Fitting a minibinder to the N-terminal domain of RsbRD

A protein surface that mixes greasy side chains with charged ones poses an awkward problem. Burying the hydrocarbon is favorable, but any polar group covered along with it loses its water and needs a new partner. This site, on the N-terminal domain of the bacterial RsbT co-antagonist protein RsbRD, is such a surface, with valines, leucines and tyrosines lying among glutamates and serines.

The target sequence is: MLSSKLIQLVEDHWEQITRRVIGEIRRDPELAHLGQLPDSELIEWSGNIIRNLDLWLVSGRTKEIGDTYESLGRRRYQEDIPLRELVRGTQTLKAVMVDFVRSQGLHQTAVDIYAEEELDYLVGRFFDIVLYHGVKGYEEELRKESAQPGVAGAQTAGS

The starting design, a 90-residue minibinder, is: SNEAFLAEVAELREGLDEELYREVVRIMREHPGDEDAQVAAVRELVRDDPLGQRLRAALRRHGFTDPEEIAESVGFIILNFARREWLARQ

Predicted structure:
């Protein structure tokens, strides 16, 4: 099975994958804040990751993917989602996606065997981009808030 | 075993030199979004290439015997060696 067919399989089952992701997030006590986001936002997030993986594999536009996930990182800060939950939630989505691909395993040809291994590697690289830029966007938003005038506790040492 | 096969294939990745890399990327650009066409073109490109020959030998060592399956697999593997490198450079 060619790697494009494995990605197509993920896209064809994106709703099933997304339902599993949301279920995993909401039953994970370490994701209490992320799990409180509306279904529509979690569905958008999961569906966008699947679509952006496919686009990245075809286009190679790493900077555009990075900019997208920096924006998401800023949004997670604005939503009061802890940084650790941004990371763990993203890891949960990756794990569900990888587990789905492995559950489809038809390892009869050299192509099938190699395609799954190659997809696992490229998914890993994609999620490295997503995580790095998500953290970067989050940190930038945190830094802006810390630098705002009127952080009174830090500025009251004068008297 | 599949792990032994994948390990041997991974060792052969170093056989993708800059010239072959650029030829495969050219094929990727000539057939955008058409992986089947890309595989077909790469399989022809590497018919006499040392990397193609080493991959065919590796496939035979691991029990793959159909010449057409082997040729398609070689094209697919080399395409993905190049795609991995291409994505890393982006």
């Amino acid at each position: 099975m060619l790697s494009s067919k494995l990605i197509q399989l993920v896209e064809d089952h994106w709703e099933q994958i997304t339902r599993r992701v949301i279920g995993e997030i909401r039953r994970d006590p370490e994701l209490a804040h992320l799990g409180q986001l509306p279904d529509s936002e979690l569905i958008e997030w999961s569906g966008n990751i699947i679509r952006n993986l496919d686009l990245w594999l075809v286009s190679g536009r790493t900077k555009e993917i990075g900019d997208t996930y920096e924006s998401l990182g800023r949004r997670r800060y604005q939503e009061d989602i802890p940084l650790r939950e941004l990371v763990r939630g993203t890891q949960t989505l990756k794990a569900v996606m990888v587990d789905f691909v492995r559950s489809q395993g038809l390892h009869q040809t050299a192509v099938d065997i190699y395609a799954e291994e190659e997809l696992d590697y490229l998914v890993g690289r994609f999620f490295d981009i997503v995580l790095y830029h998500g953290v970067k966007g989050y940190e930038e938003e945190l830094r802006k808030e810390s630098a705002q005038p009127g952080v009174a506790g830090a500025q009251t040492a004068g008297s | 075993s599949n792990e032994a096969f994948l390990a041997e294939v991974a060792e052969l990745r170093e056989g993708l030199d800059e010239e072959l890399y650029r030829e495969v990327v050219r094929i990727m650009r000539e057939h955008p979004g058409d992986e089947d066409a890309q595989v077909a073109a790469v399989r022809e490109l590497v018919r006499d290439d040392p990397l193609g020959q080493r991959l065919r030998a590796a496939l035979r060592r691991h029990g793959f015997t159909d010449p057409e399956e082997i040729a398609e697999s070689v094209g697919f593997i080399i395409l993905n060696f190049a795609r991995r490198e291409w994505l890393a450079r982006q």

Every structure and outcome here is computed, so the verdicts reflect predicted interface quality and no measured affinity.

At the start, the binder's first and fifth helices lie against the target's stretch from T109 to L122. The binder's tail reaches target W56, S59 and G60, while its third helix meets the target's N-terminus. Each variant puts one or two substitutions into the running best and is compared with it.

With L6W/Q90M, affinity for the target will probably fall sharply. Binder L6, in the first helix, sits against target I113, Y114 and E117, and the terminal Q90 rests on target G60. The variant has no reliable modelled pose. Tryptophan may be too bulky for the leucine's place, but the two substitutions cannot be separated.

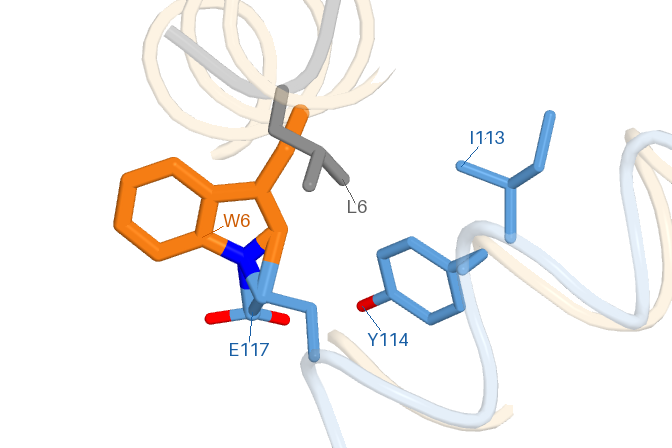
L6W beside target I113, Y114 and E117, with the old side chain in gray, the new one in orange and target residues in blue. Each close-up shows one of several predicted models, with close polar atoms joined by dashes; the text counts only contacts that most of the models share.

For F76G/Q90W, the predicted change in binding is a decrease. Binder F76, in the fifth helix, covers target S3, V111, Y114 and A115, whereas glycine only grazes target L2. W90 makes faint contact with target G60 and T62. Losing the ring is a plausible cause, though Q90W may contribute.

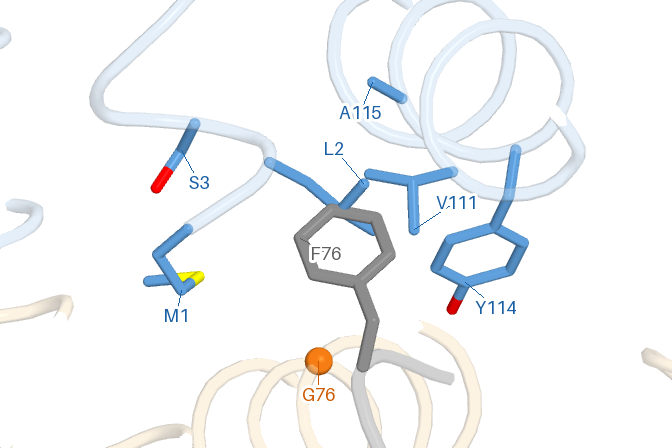
F76G with target M1, L2, S3, V111, Y114 and A115.

In the presence of E35D, modelled binding appears essentially unaffected, and the starting design stays. Binder E35, in the third helix, hydrogen bonds to target S3 and S4. The shorter aspartate keeps a bond to S4 and finds the backbone of target M1, which may compensate.

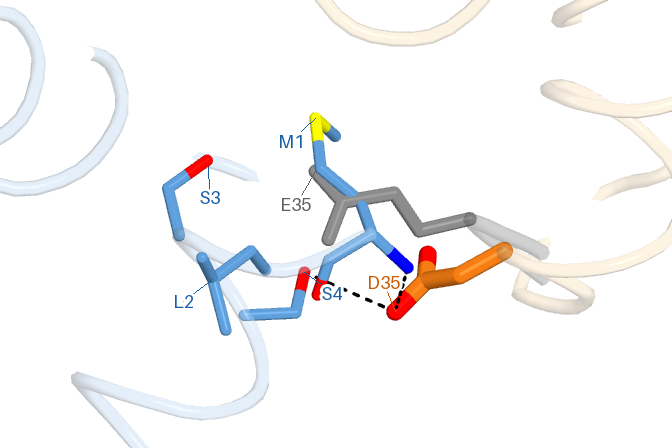
E35D with target M1, L2, S3 and S4.

With E14D/E72F, affinity will probably rise, and this variant becomes the running best. Position 14, in the first helix, has no steady target contact before or after. In the fifth helix, F72 now lies against target V111, where the glutamate made no lasting contact. A ring suits that nonpolar neighbor and is the likelier contributor, although it is not tested alone.

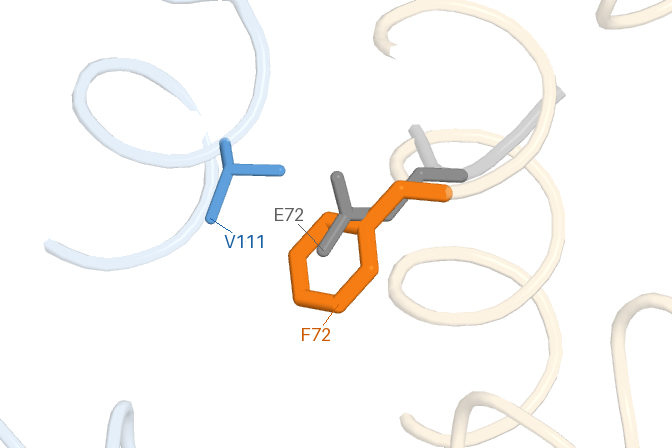
E72F beside target V111.

The prediction for L59A/N80A is a large loss of binding. Binder L59, in the fourth helix, only brushes target A110, while N80, in the fifth, sits against target Y114 and E118. No dependable pose emerges, so there are no new contacts to show which substitution matters.

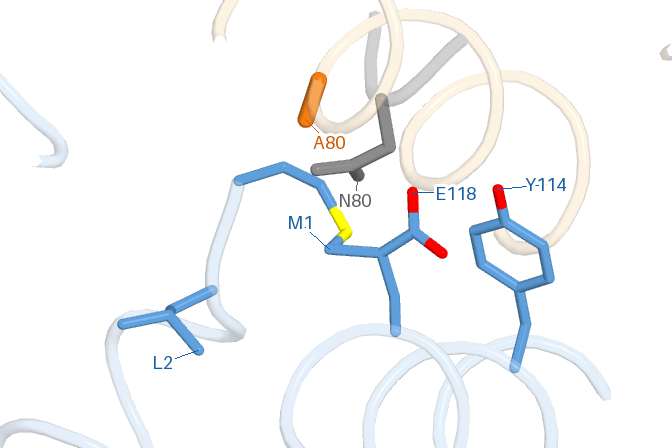
N80A laid onto the earlier design's pose, with target M1, L2, Y114 and E118.

With R84K in place, computed binding appears diminished. Binder R84, late in the fifth helix, forms a salt bridge with target E118 and lies on target Y121. Lysine keeps both, but binder L87 loses target L122. Charge alone seems insufficient, perhaps because arginine's broad, flat tip fits better here.

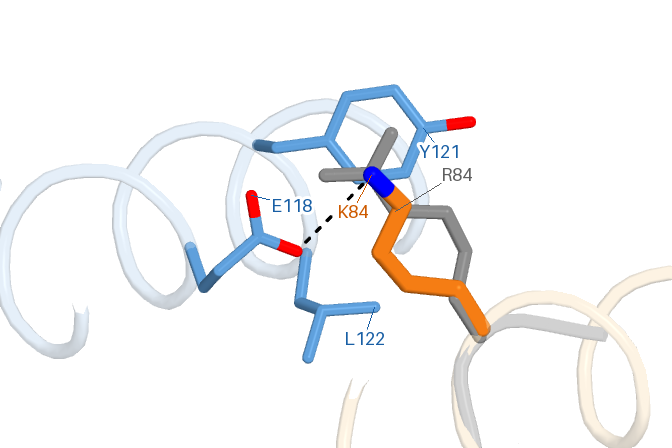
R84K with target E118, Y121 and L122.

With S73A, affinity will probably stay put, and the substitution is not kept. Serine and alanine at this fifth-helix position both skim target A110 and V111, suggesting that the hydroxyl contributes little.

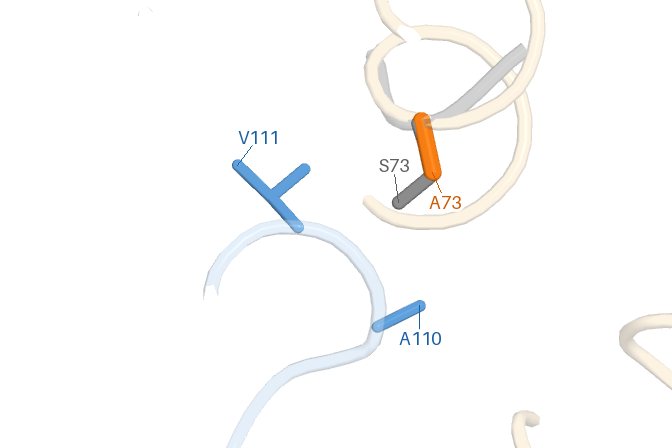
S73A beside target A110 and V111.

For R83S, the predicted change is weaker binding. Binder R83, also in the fifth helix, only just reaches target L57, and serine has no steady contact. Binder E35 and F76 also lose some of their hold on the target's N-terminus, so the effect may be indirect.

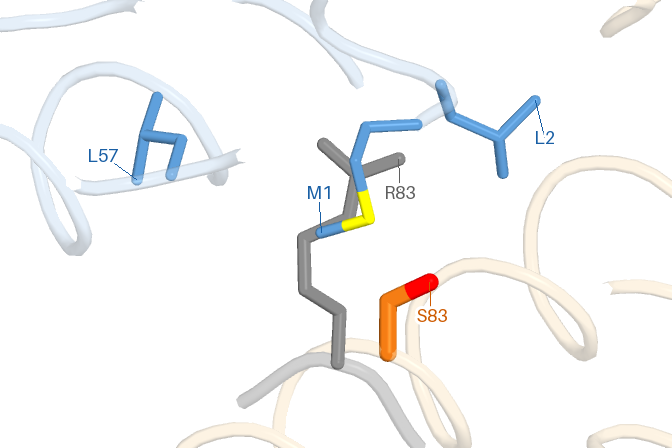
R83S with target M1, L2 and L57.

In the presence of W86R, modelled binding appears greatly diminished. Binder W86, near the end of the fifth helix, spreads over target V58, S59 and G60. Arginine finds no stable contact, and neighboring L87 loses target L122. This patch offers no acidic side chain and probably favors a broad ring.

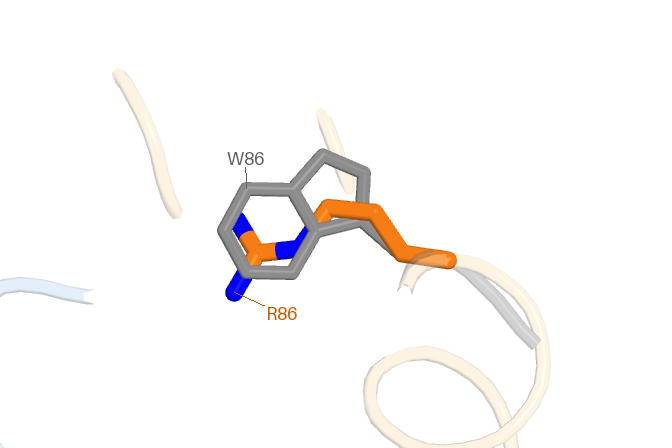
W86R, with the old binder laid onto the new pose and no target residue close enough to draw.

With L59M/F76R, affinity will probably drop. The light contact at binder position 59 moves from target A110 to V111. R76 gives up the phenylalanine's contacts, including target V111, Y114 and A115, and merely grazes target M1 and L2. A charge seems ill suited to that greasy patch, though L59M may share the blame.

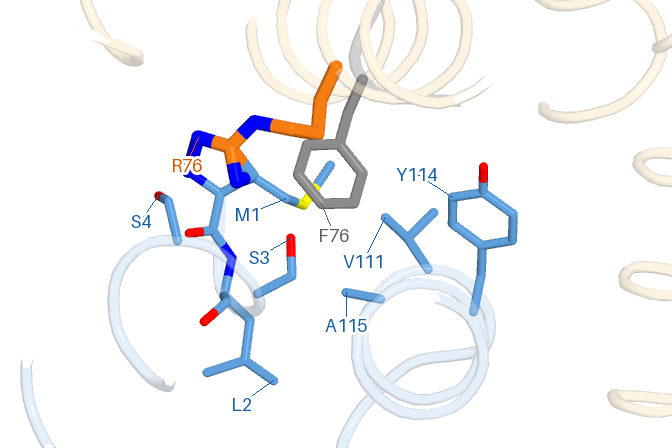
F76R with target M1, L2, S3, S4, V111, Y114 and A115.

For N80A alone, the predicted change is stronger binding, and it joins the running best. Alanine still sits against target Y114 and E118. It favors helices and avoids burying an amide, either of which could help. The earlier L59A/N80A result now points to L59A, or to the combination.

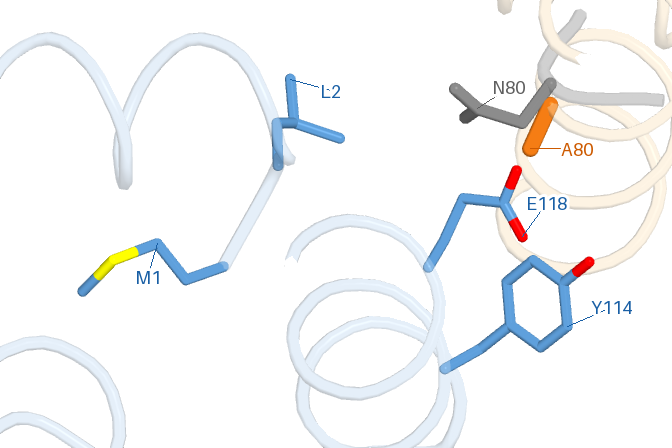
N80A with target M1, L2, Y114 and E118.

With F64L/R84H present, computed binding appears much weaker. Binder F64, in a loop, covers target T109 and A110, while leucine scarcely reaches target V111. H84 hydrogen bonds to target Y121 but lacks the salt bridge to E118. Either loss could matter.

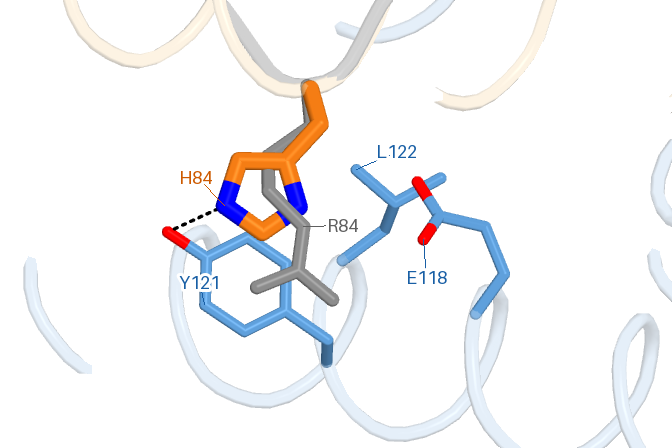
R84H with target E118, Y121 and L122.

With V74A, affinity will probably increase, and the substitution is carried forward. Neither residue at this fifth-helix position steadily touches the target, so contacts do not explain the gain. An effect on the binder's own fold is possible.

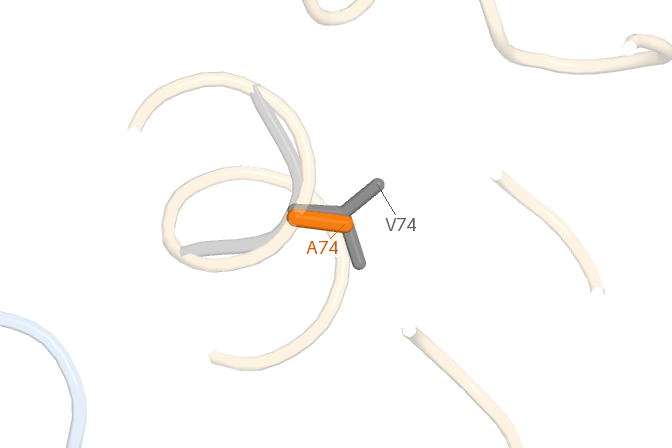
V74A, with no target residue close enough to draw.

For R84K in this newer background, the predicted change is a decrease. Lysine stays against target E118 and Y121 and hydrogen bonds to Y114, but the salt bridge to E118 passes to binder R83. Binder R13 loses its bond to target Y114, and W86 loses target V58. Lysine again seems an imperfect stand-in.

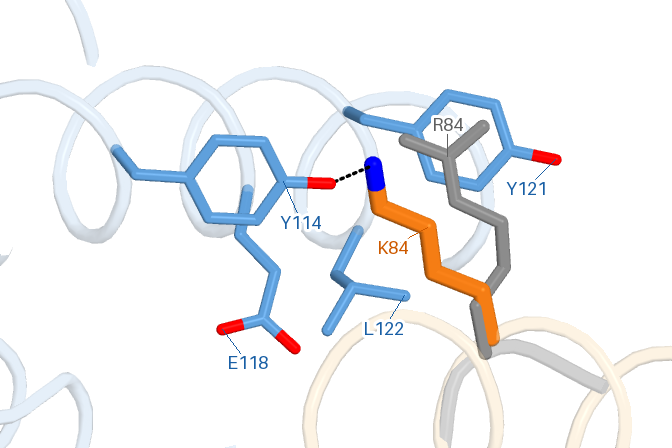
R84K with target Y114, E118, Y121 and L122.

In the presence of V39I, modelled binding appears reduced. Binder V39, in the third helix, lightly touches target L2, and isoleucine has no steady contact. Binder E35 also fits less closely against target S4, and W86 loses target V58. The extra carbon may nudge the helices out of place.

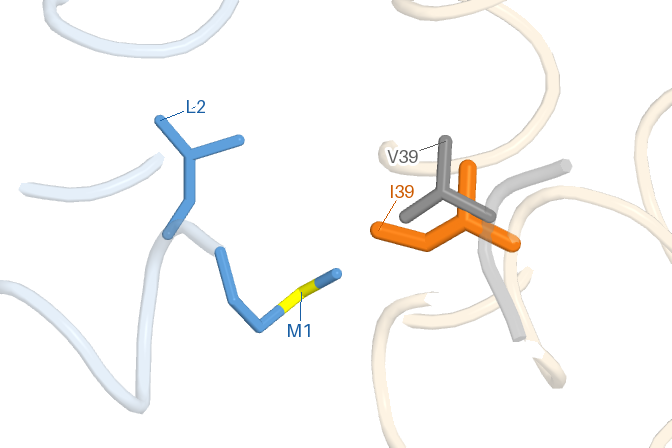
V39I beside target M1 and L2.

With E35D/Q90L, affinity will probably fall a long way. By now binder E35 lies against target L2, S3 and S4 and bonds to the backbone of both serines, while aspartate keeps just a bond to S4. L90 still rests on target G60, but binder W86 and L87 lose target V58 and W56. Since E35D was tolerated earlier, Q90L or the changed background may be responsible.

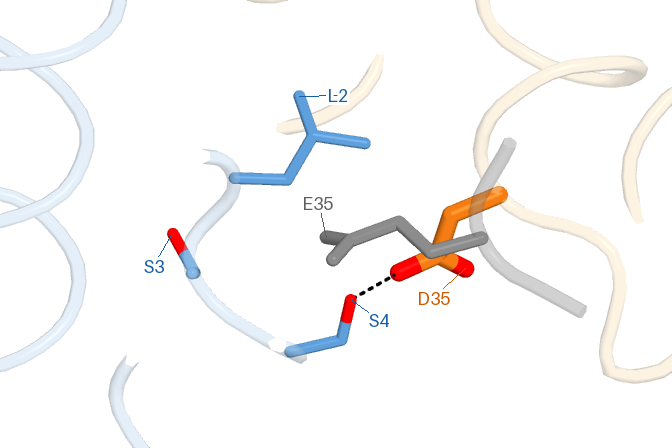
E35D with target L2, S3 and S4.

For E35A, the predicted change is a large decrease. Alanine touches only target M1 and cannot replace the glutamate's hydrogen bonds to target S3 and S4. Binder R83 loses its bond to S3 as well. The target's first helix begins here, and its exposed backbone NH groups probably favor a carboxylate.

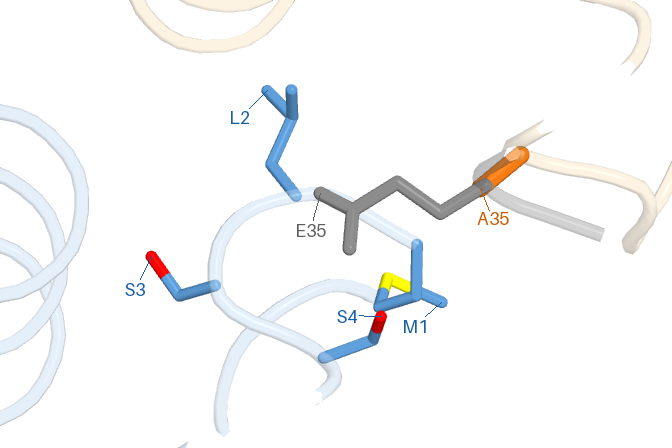
E35A with target M1, L2, S3 and S4.

With R84P in place, computed binding appears severely diminished. Proline keeps neither the salt bridge to target E118 nor the contact with Y121. The pose shifts, and binder V9 and R13 leave target Y114. Proline lacks a backbone NH, so it probably distorts the fifth helix as well as removing the charge.

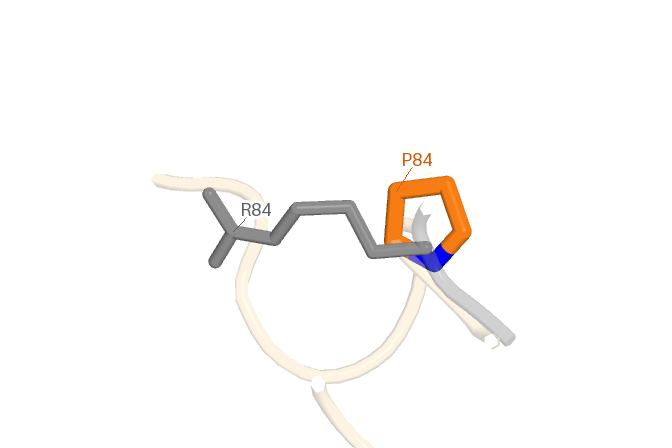
R84P, with the old binder laid onto the new pose and no target residue close enough to draw.

The best design overall is E14D/E72F/V74A/N80A. It has a confidently modelled interface and is predicted to bind far better than the start.

Its sequence is: SNEAFLAEVAELRDGLDEELYREVVRIMREHPGDEDAQVAAVRELVRDDPLGQRLRAALRRHGFTDPEEIAFSAGFIILAFARREWLARQ

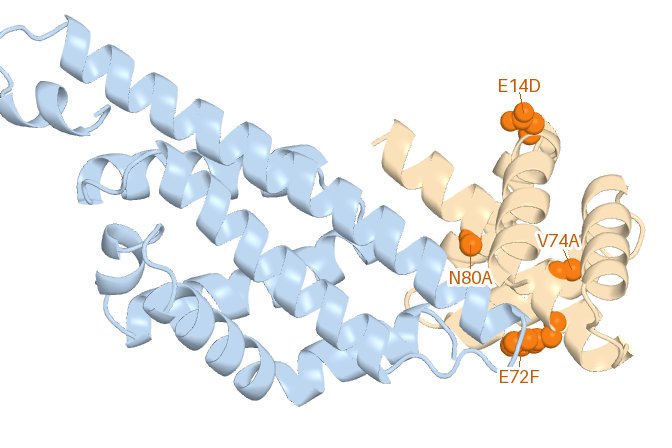
The final complex, with the target in pale blue, the binder in pale orange and side chains that differ from the start as orange spheres.

The predictions favor a nonpolar core over target A110, V111, I113, Y114 and A115. Binder F5, L6, V9, F64, F72, F76 and I77 supply it, although their support comes from modelled contacts and paired substitutions. Beside target Y114 and E118, alanine is preferred to asparagine at binder position 80, and alanine also fares better than valine at position 74, away from the interface.

Around that core, three positions have the clearest preferences. Position 35 favors a carboxylate for target S3 and S4, with glutamate the safer choice. Position 84 favors arginine against target E118 and Y121, and position 86 favors tryptophan over target V58 to G60.

The predictions argue against stripping the acid from position 35, putting lysine or proline at 84, placing arginine at 86, enlarging V39 or shortening R83. Changes to L6, L59, F64, F76 and Q90 also call for caution, since each appears only in pairs that are predicted to weaken binding.